# Designing a minibinder for a Brassica membrane-anchored ubiquitin-fold protein

Target sequence: MGSEDWIELKFRLADGTDIGPSKYSPSMTVSSLKEKIISQWPKDSEYIPLSVNDVKLITAGKILDNNRTLAESRLPVGVISTVHLLFPPPTSHKKSEELQVDPPIKNRCLCTIL

Starting binder: QRLREKYERIRKKFVRVFLYIMGNEEEAEKLADKTLSLSEPIIDFIDEIFDDMLENGGSEEILEFVINWVEARVNQ

In silico complex, binder last:
Amino acid sequence: MGSEDWIELKFRLADGTDIGPSKYSPSMTVSSLKEKIISQWPKDSEYIPLSVNDVKLITAGKILDNNRTLAESRLPVGVISTVHLLFPPPTSHKKSEELQVDPPIKNRCLCTIL
Amino acid sequence: QRLREKYERIRKKFVRVFLYIMGNEEEAEKLADKTLSLSEPIIDFIDEIFDDMLENGGSEEILEFVINWVEARVNQ
Repeated sequence: MGSEDWIELKFRLADGTDIGPSKYSPSMTVSSLKEKIISQWPKDSEYIPLSVNDVKLITAGKILDNNRTLAESRLPVGVISTVHLLFPPPTSHKKSEELQVDPPIKNRCLCTIL
Repeated sequence: QRLREKYERIRKKFVRVFLYIMGNEEEAEKLADKTLSLSEPIIDFIDEIFDDMLENGGSEEILEFVINWVEARVNQ
């Protein structure tokens, strides 16, 4: 019966599993949230995030900023928000060996008109 | 079946998003077809992100990040 405004989040992973939903303090920073999620990461996963900076949280068309609190990120209270969790794909292969000769294929969508 | 119709919708969406960022229809269709050969959970995951970004006006930078993530995944 408190007067708390808890933020309830469910995290969707790429393998189709979810973490949560769970309630989080609006004063928690996004970086602290990421640390908590990483600590709960499935141990049998082939790839796990190495650090907070590897994890991107995407919801409502935006990526959450590590330096903001959940309240500052404007996450709603009173509803369960689905957050998609991404981290860089495993590029443990020696990428520098095969990518150095390619011309920079910048996306052309911004400046090219067809 | 309903599954075929679902994936036809998803393919069209992926081509549209990929074309918007990549600027090349042949490359966008090729990537969409490769993406649809992934497992169903991964396809649904990508589809959900694209819906969220399209409905909420996600930036091109975020879409580029997601597309690069997809490319790395399909080339594993």

All structures and outcomes here are computed predictions, with no measurement of binding behind them.

## Step 1: N56→V, E64→D, A72→V

With the starting binder as the template, what do these swaps in helices 3 and 4 do?

Result: Predicted affinity falls. Binder N56 rests against target A60, which V56 only grazes. V72 keeps the contact with target P89, and position 64 stays out of the interface. The binder repositions, and its D52 loses hydrogen bonds to the backbone of target A60 and G61, a plausible cost that cannot be assigned to one swap.

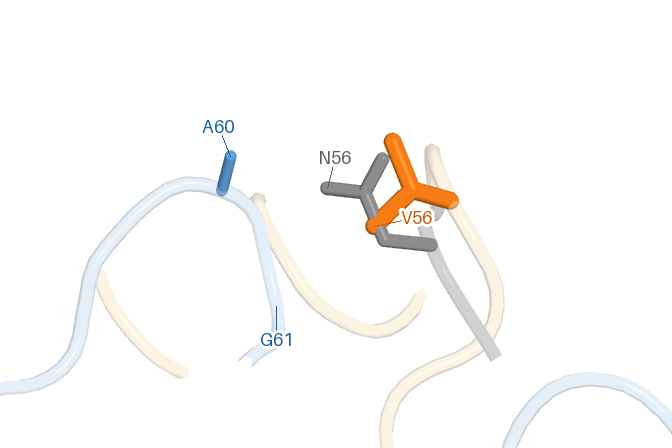
N56→V beside target A60 and G61, with the old side chain gray, the new one orange and target residues blue. Dashes in these pictures mark polar contacts in a single prediction; a bond that most other predictions lack is treated as absent in the text.

## Step 2: M22→F, G23→N, N56→R

How does arginine at 56 fare, alongside swaps at the end of helix 1?

Result: The variant comes out behind in the prediction. R56 still meets target A60, and positions 22 and 23 remain unengaged. As the binder moves, its I49 leaves target L86 and its M53 leaves G61, so reduced packing may be responsible.

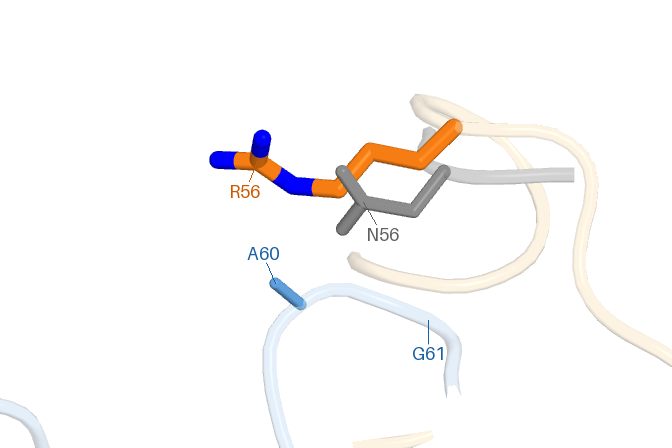
N56→R near target A60 and G61.

## Step 3: G23→Y, F45→G, N56→L

What follows from glycine and leucine in helix 3, plus tyrosine in a loop?

Result: The modelled interface deteriorates sharply, and the binder cannot be placed reliably. In the template, binder F45 lies against target R12, L13, A14, H84 and L86. Glycine removes that ring and tends to destabilize helices, making it the likeliest cause, though it is not tested alone.

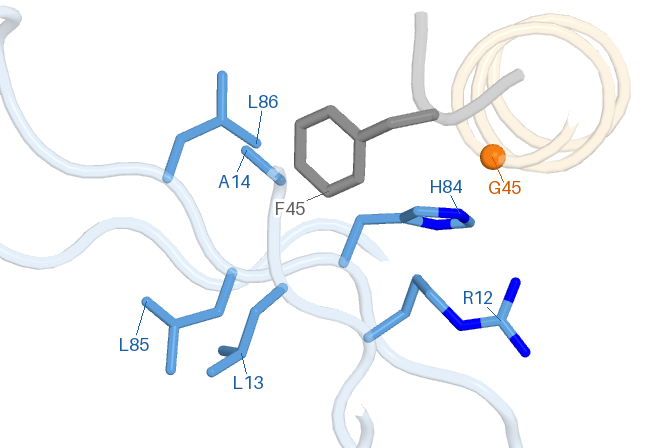
F45→G with target R12, L13, A14, H84 and L86.

## Step 4: I21→N, E60→I, F65→E

What if helix 4 trades a ring for an acid, with further swaps at 21 and 60?

Result: Predicted affinity is about level, so the template stays. Binder F65 sits against target K56 and L86, whereas E65 only brushes them and I63. Positions 21 and 60 make no lasting contact. The ring at 65 appears dispensable in this combination.

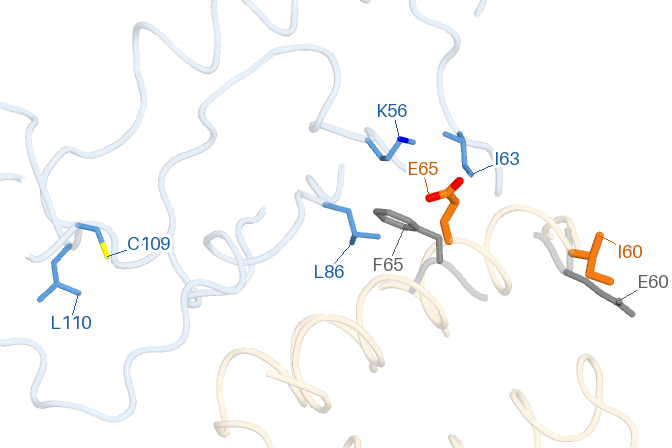
F65→E and E60→I with target K56, I63, L86, C109 and L110.

## Step 5: M53→Q, V66→A

How does the binder respond to a more polar residue at 53 and a smaller one at 66?

Result: Predicted affinity is lower. Q53 keeps methionine's contact with target G61, while A66 gives up valine's faint touch on target I58. Binder I49 also slips off target L86. Both swaps reduce nonpolar surface, which might loosen the interface or the binder's own core.

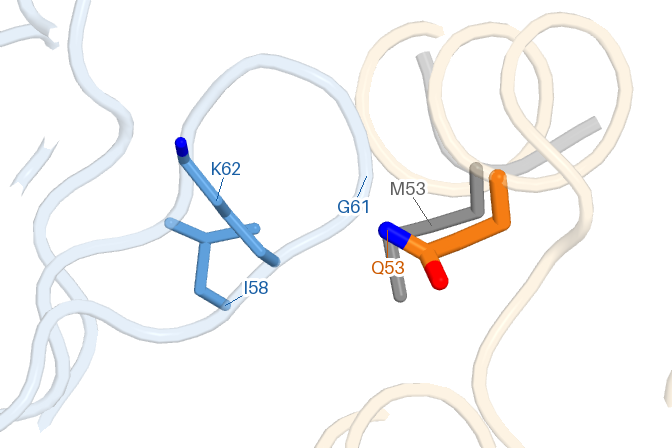
M53→Q with target I58, G61 and K62.

## Step 6: Y20→F

Does removing a hydroxyl from helix 1 matter?

Result: The prediction hardly moves, and the swap is not kept. Binder Y20 has no consistent partner, while F20 meets L110 and I113 near the target's C terminus. That new hydrophobic contact brings no evident benefit.

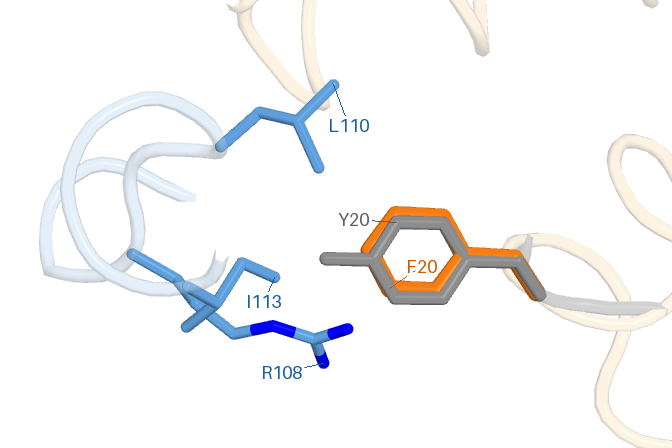
Y20→F with target R108, L110 and I113.

## Step 7: K30→R, I42→L, G58→S

What comes of modest swaps in helix 2, helix 3 and the loop that follows it?

Result: Predicted affinity rises, and this variant becomes the template. Binder L42 settles against target A14, which isoleucine scarcely reached. S58 turns a glancing contact with target G61 into closer packing and a hydrogen bond to its backbone, while position 30 stays unengaged. These gains seem to outweigh losing the contacts of binder M53 with G61 and F65 with L86.

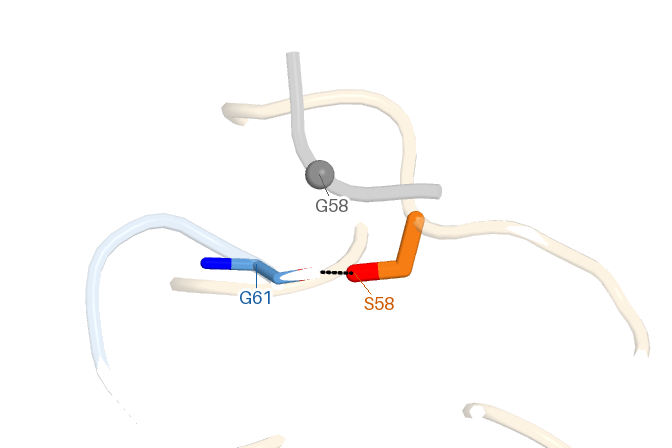
G58→S beside target G61.

## Step 8: F45→I

What happens when a branched aliphatic side chain replaces the ring in helix 3?

Result: Predicted affinity falls steeply. I45 retains target R12, A14 and H84 but misses L13 and L86. The binder shifts, its I49 loses L86, and its D52 loses its hydrogen bonds to target A60 and G61. This lone swap shows that position 45 matters, and suggests that hydrophobicity is insufficient without phenylalanine's broad, flat shape.

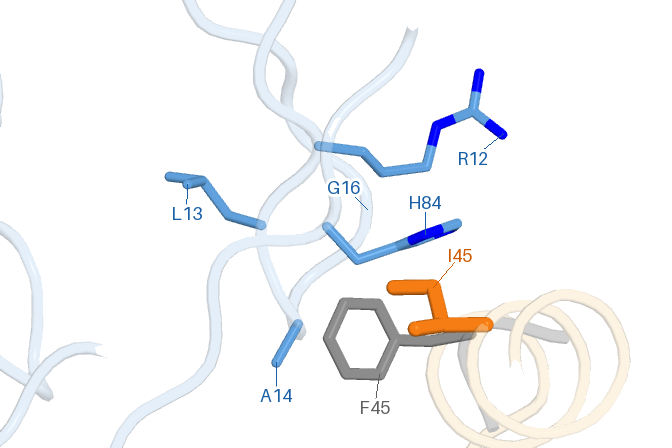
F45→I with target R12, L13, A14, G16 and H84.

## Step 9: I49→Y, N68→W

How do added aromatics in helices 3 and 4 fare?

Result: The design comes out far behind in the prediction, with no trustworthy arrangement of the complex. In the template, binder I49 nestles against target H84 and L86, and N68 has no regular partner. Tyrosine may crowd that site, but W68 could also be at fault.

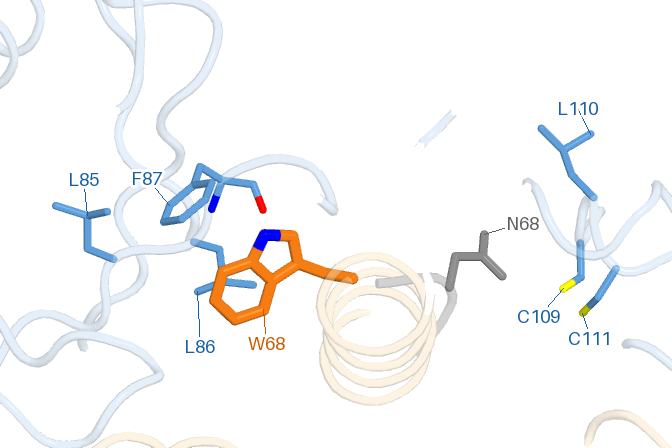
N68→W with target L85, L86, F87 and C109 to C111.

## Step 10: N56→M, E60→I, R73→L

What if polar residues in helices 3 and 4 turn hydrophobic?

Result: Predicted affinity is much lower, and the binder's position becomes uncertain. In the template, binder N56 contacts target A60, E60 skims K106, and R73 skims A14, P89 and P90. These contacts do not explain so large a drop. Every variant replacing N56 so far has lost ground, though always with other swaps present.

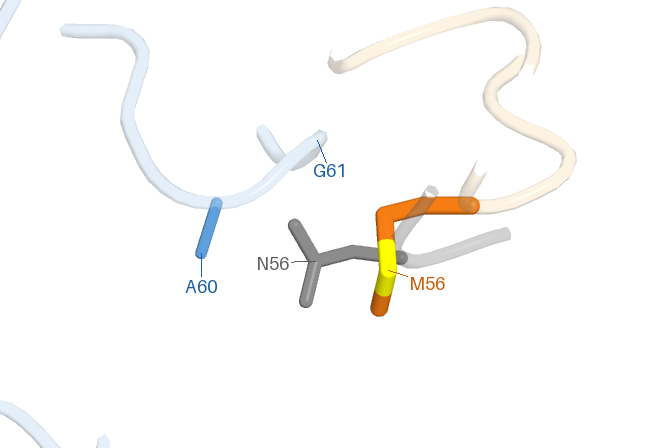
N56→M near target A60 and G61.

## Step 11: D52→Y, E60→D, E64→D

What is the effect of tyrosine in helix 3 together with shorter acids in helix 4?

Result: The modelled interface deteriorates badly, leaving no dependable binding geometry. Binder D52 hydrogen-bonds to the backbone of target A60 and G61, whereas E60 and E64 only graze K106 and L110. A bulky ring probably cannot stand in for that carboxylate, and the aspartates may also weaken helix 4.

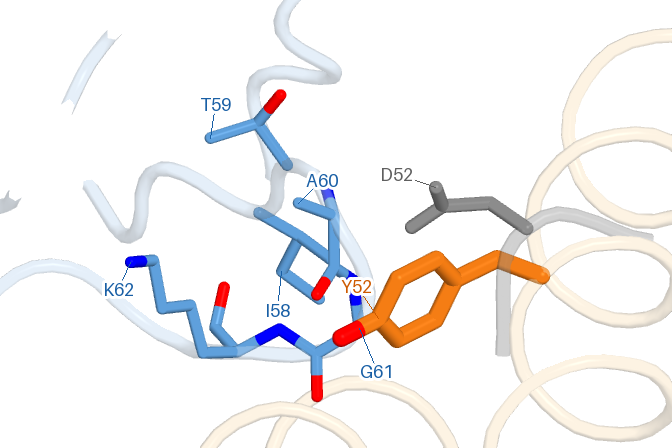
D52→Y with target I58, T59, A60, G61 and K62.

## Step 12: D52→E, I62→E

What does glutamate do at both 52, in helix 3, and 62, in helix 4?

Result: The modelled interface improves, and both swaps enter the template. Binder E52 preserves the hydrogen bonds to target A60 and G61. E62 keeps isoleucine's contacts with target K62 and I63 and adds a hydrogen bond to the I63 backbone. With the binder resettled, its N56 also bonds to the A60 backbone and its I49 reaches I58, although a few other contacts lapse. Better pairing with this loop's backbone is a likely explanation, but neither swap is isolated.

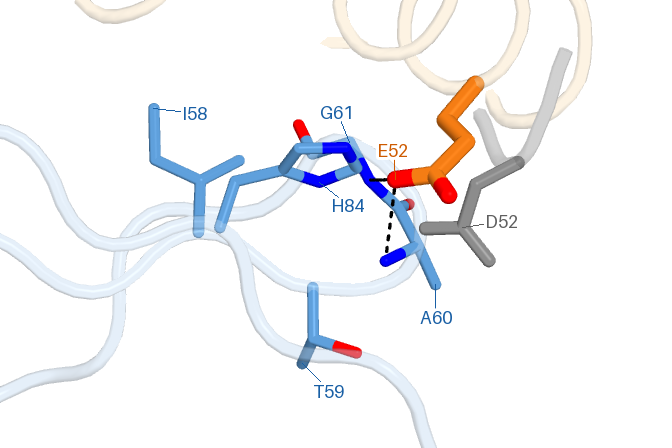
D52→E with target I58, T59, A60, G61 and H84.

## Step 13: R73→W

How does tryptophan fare near the end of helix 4?

Result: It comes out ahead in the prediction and joins the template. Binder R73 only brushes target F87 and P89. W73 lies along F87, P88, P89 and P90 and hydrogen-bonds to the F87 backbone. Binder W69 also gains contact with F87, while P41 leaves target D15. An indole stacks well against prolines and carries a hydrogen-bond donor, which probably accounts for this single swap's gain.

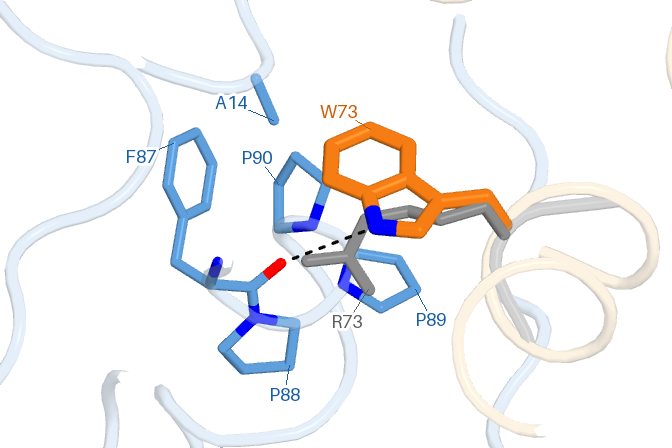
R73→W with target A14, F87, P88, P89 and P90.

## Step 14: L42→W, E62→S

What about a larger residue at 42 and a smaller one at 62?

Result: Predicted affinity holds roughly steady, and the template is retained. Binder W42 stays against target A14 and adds a backbone-to-backbone hydrogen bond with it. S62 keeps touching target I63 but loses the hydrogen bond there and the contact with K62. Binder W69 also parts from A14, so gains and losses may cancel.

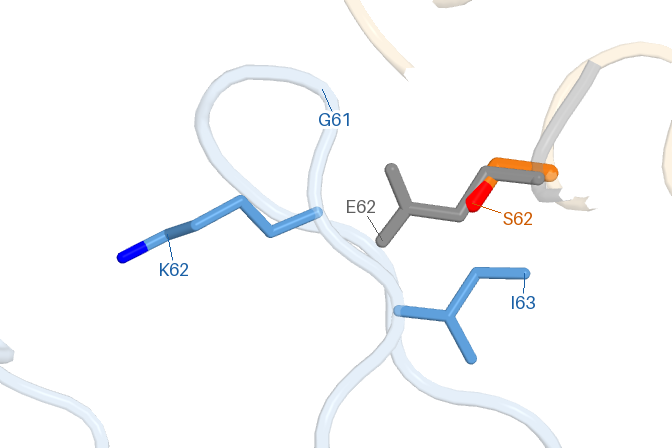
E62→S with target G61, K62 and I63.

## Step 15: F45→H, E48→Y, Q76→E

How do histidine and tyrosine in helix 3 fare, with an acid at the C terminus?

Result: Predicted affinity falls a long way. Binder H45 touches target R12 and hydrogen-bonds to H84, but loses L13, A14 and L86. Y48 rests on H84, without glutamate's hydrogen bond to it or salt bridge to R12. Position 76 still meets target P89. The smaller, polar ring probably covers the site poorly, and losing the charge pair may add to the cost.

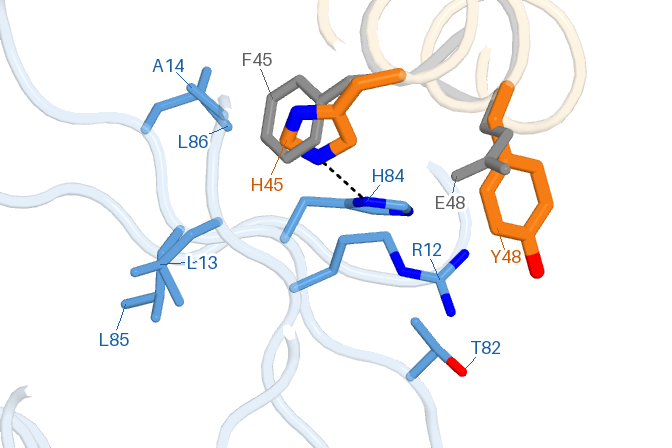
F45→H and E48→Y with target R12, L13, A14, H84 and L86.

## Step 16: S37→Q, F65→Y

What do glutamine in helix 2 and an added hydroxyl in helix 4 bring?

Result: The modelled interface is essentially unchanged, and neither swap is kept. Binder Y65 meets target K56 and I63 just as phenylalanine does, and position 37 remains unengaged. As in step 4, position 65 looks tolerant.

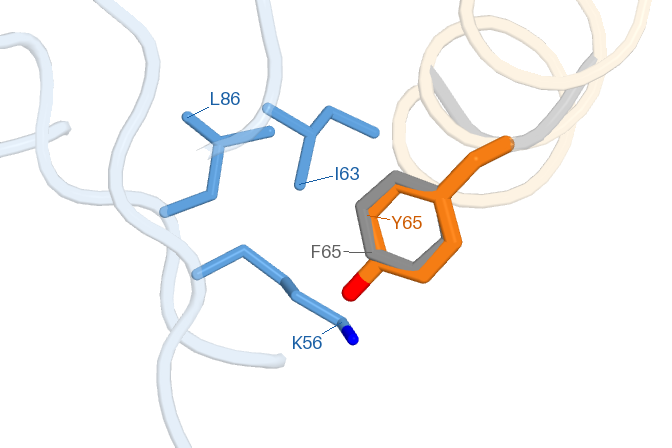
F65→Y with target K56, I63 and L86.

## The best design

The best design is the template from step 13, carrying K30→R, I42→L, D52→E, G58→S, I62→E and R73→W. Its interface is modelled with confidence, and its predicted affinity is far higher than the starting binder's.

Final sequence: QRLREKYERIRKKFVRVFLYIMGNEEEAERLADKTLSLSEPLIDFIDEIFDEMLENGSSEEELEFVINWVEAWVNQ

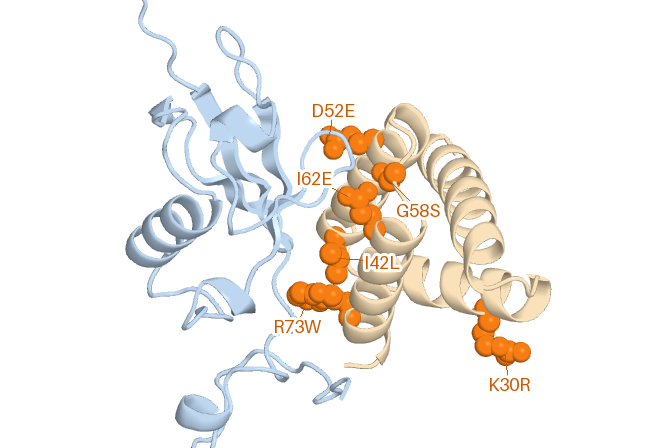
The final complex, with the target pale blue, the binder pale orange and side chains that differ from the start as orange spheres.

## What does this target want from a binder?

The predictions favor an interface carried by helices 3 and 4, with phenylalanine at binder position 45 covering target R12, L13, A14, H84 and L86. Around it, the best design has glutamate at 48 paired with R12, and aliphatic side chains at 42 and 49.

Along the target loop from A60 to I63, they favor side chains that hydrogen-bond to backbone: binder E52, N56, S58 and E62, although evidence for these comes only from combined swaps. Against target F87 to P90, they favor tryptophan at 73, beside the original W69.

The clearest thing to avoid is replacing F45, as glycine, isoleucine and histidine all accompany large predicted losses. Tyrosine at 48, 49 or 52 and replacements of N56 also appear only in variants predicted to bind less well. Position 65 seems flexible, and reaching toward the target's tail from position 20 offers no clear predicted gain.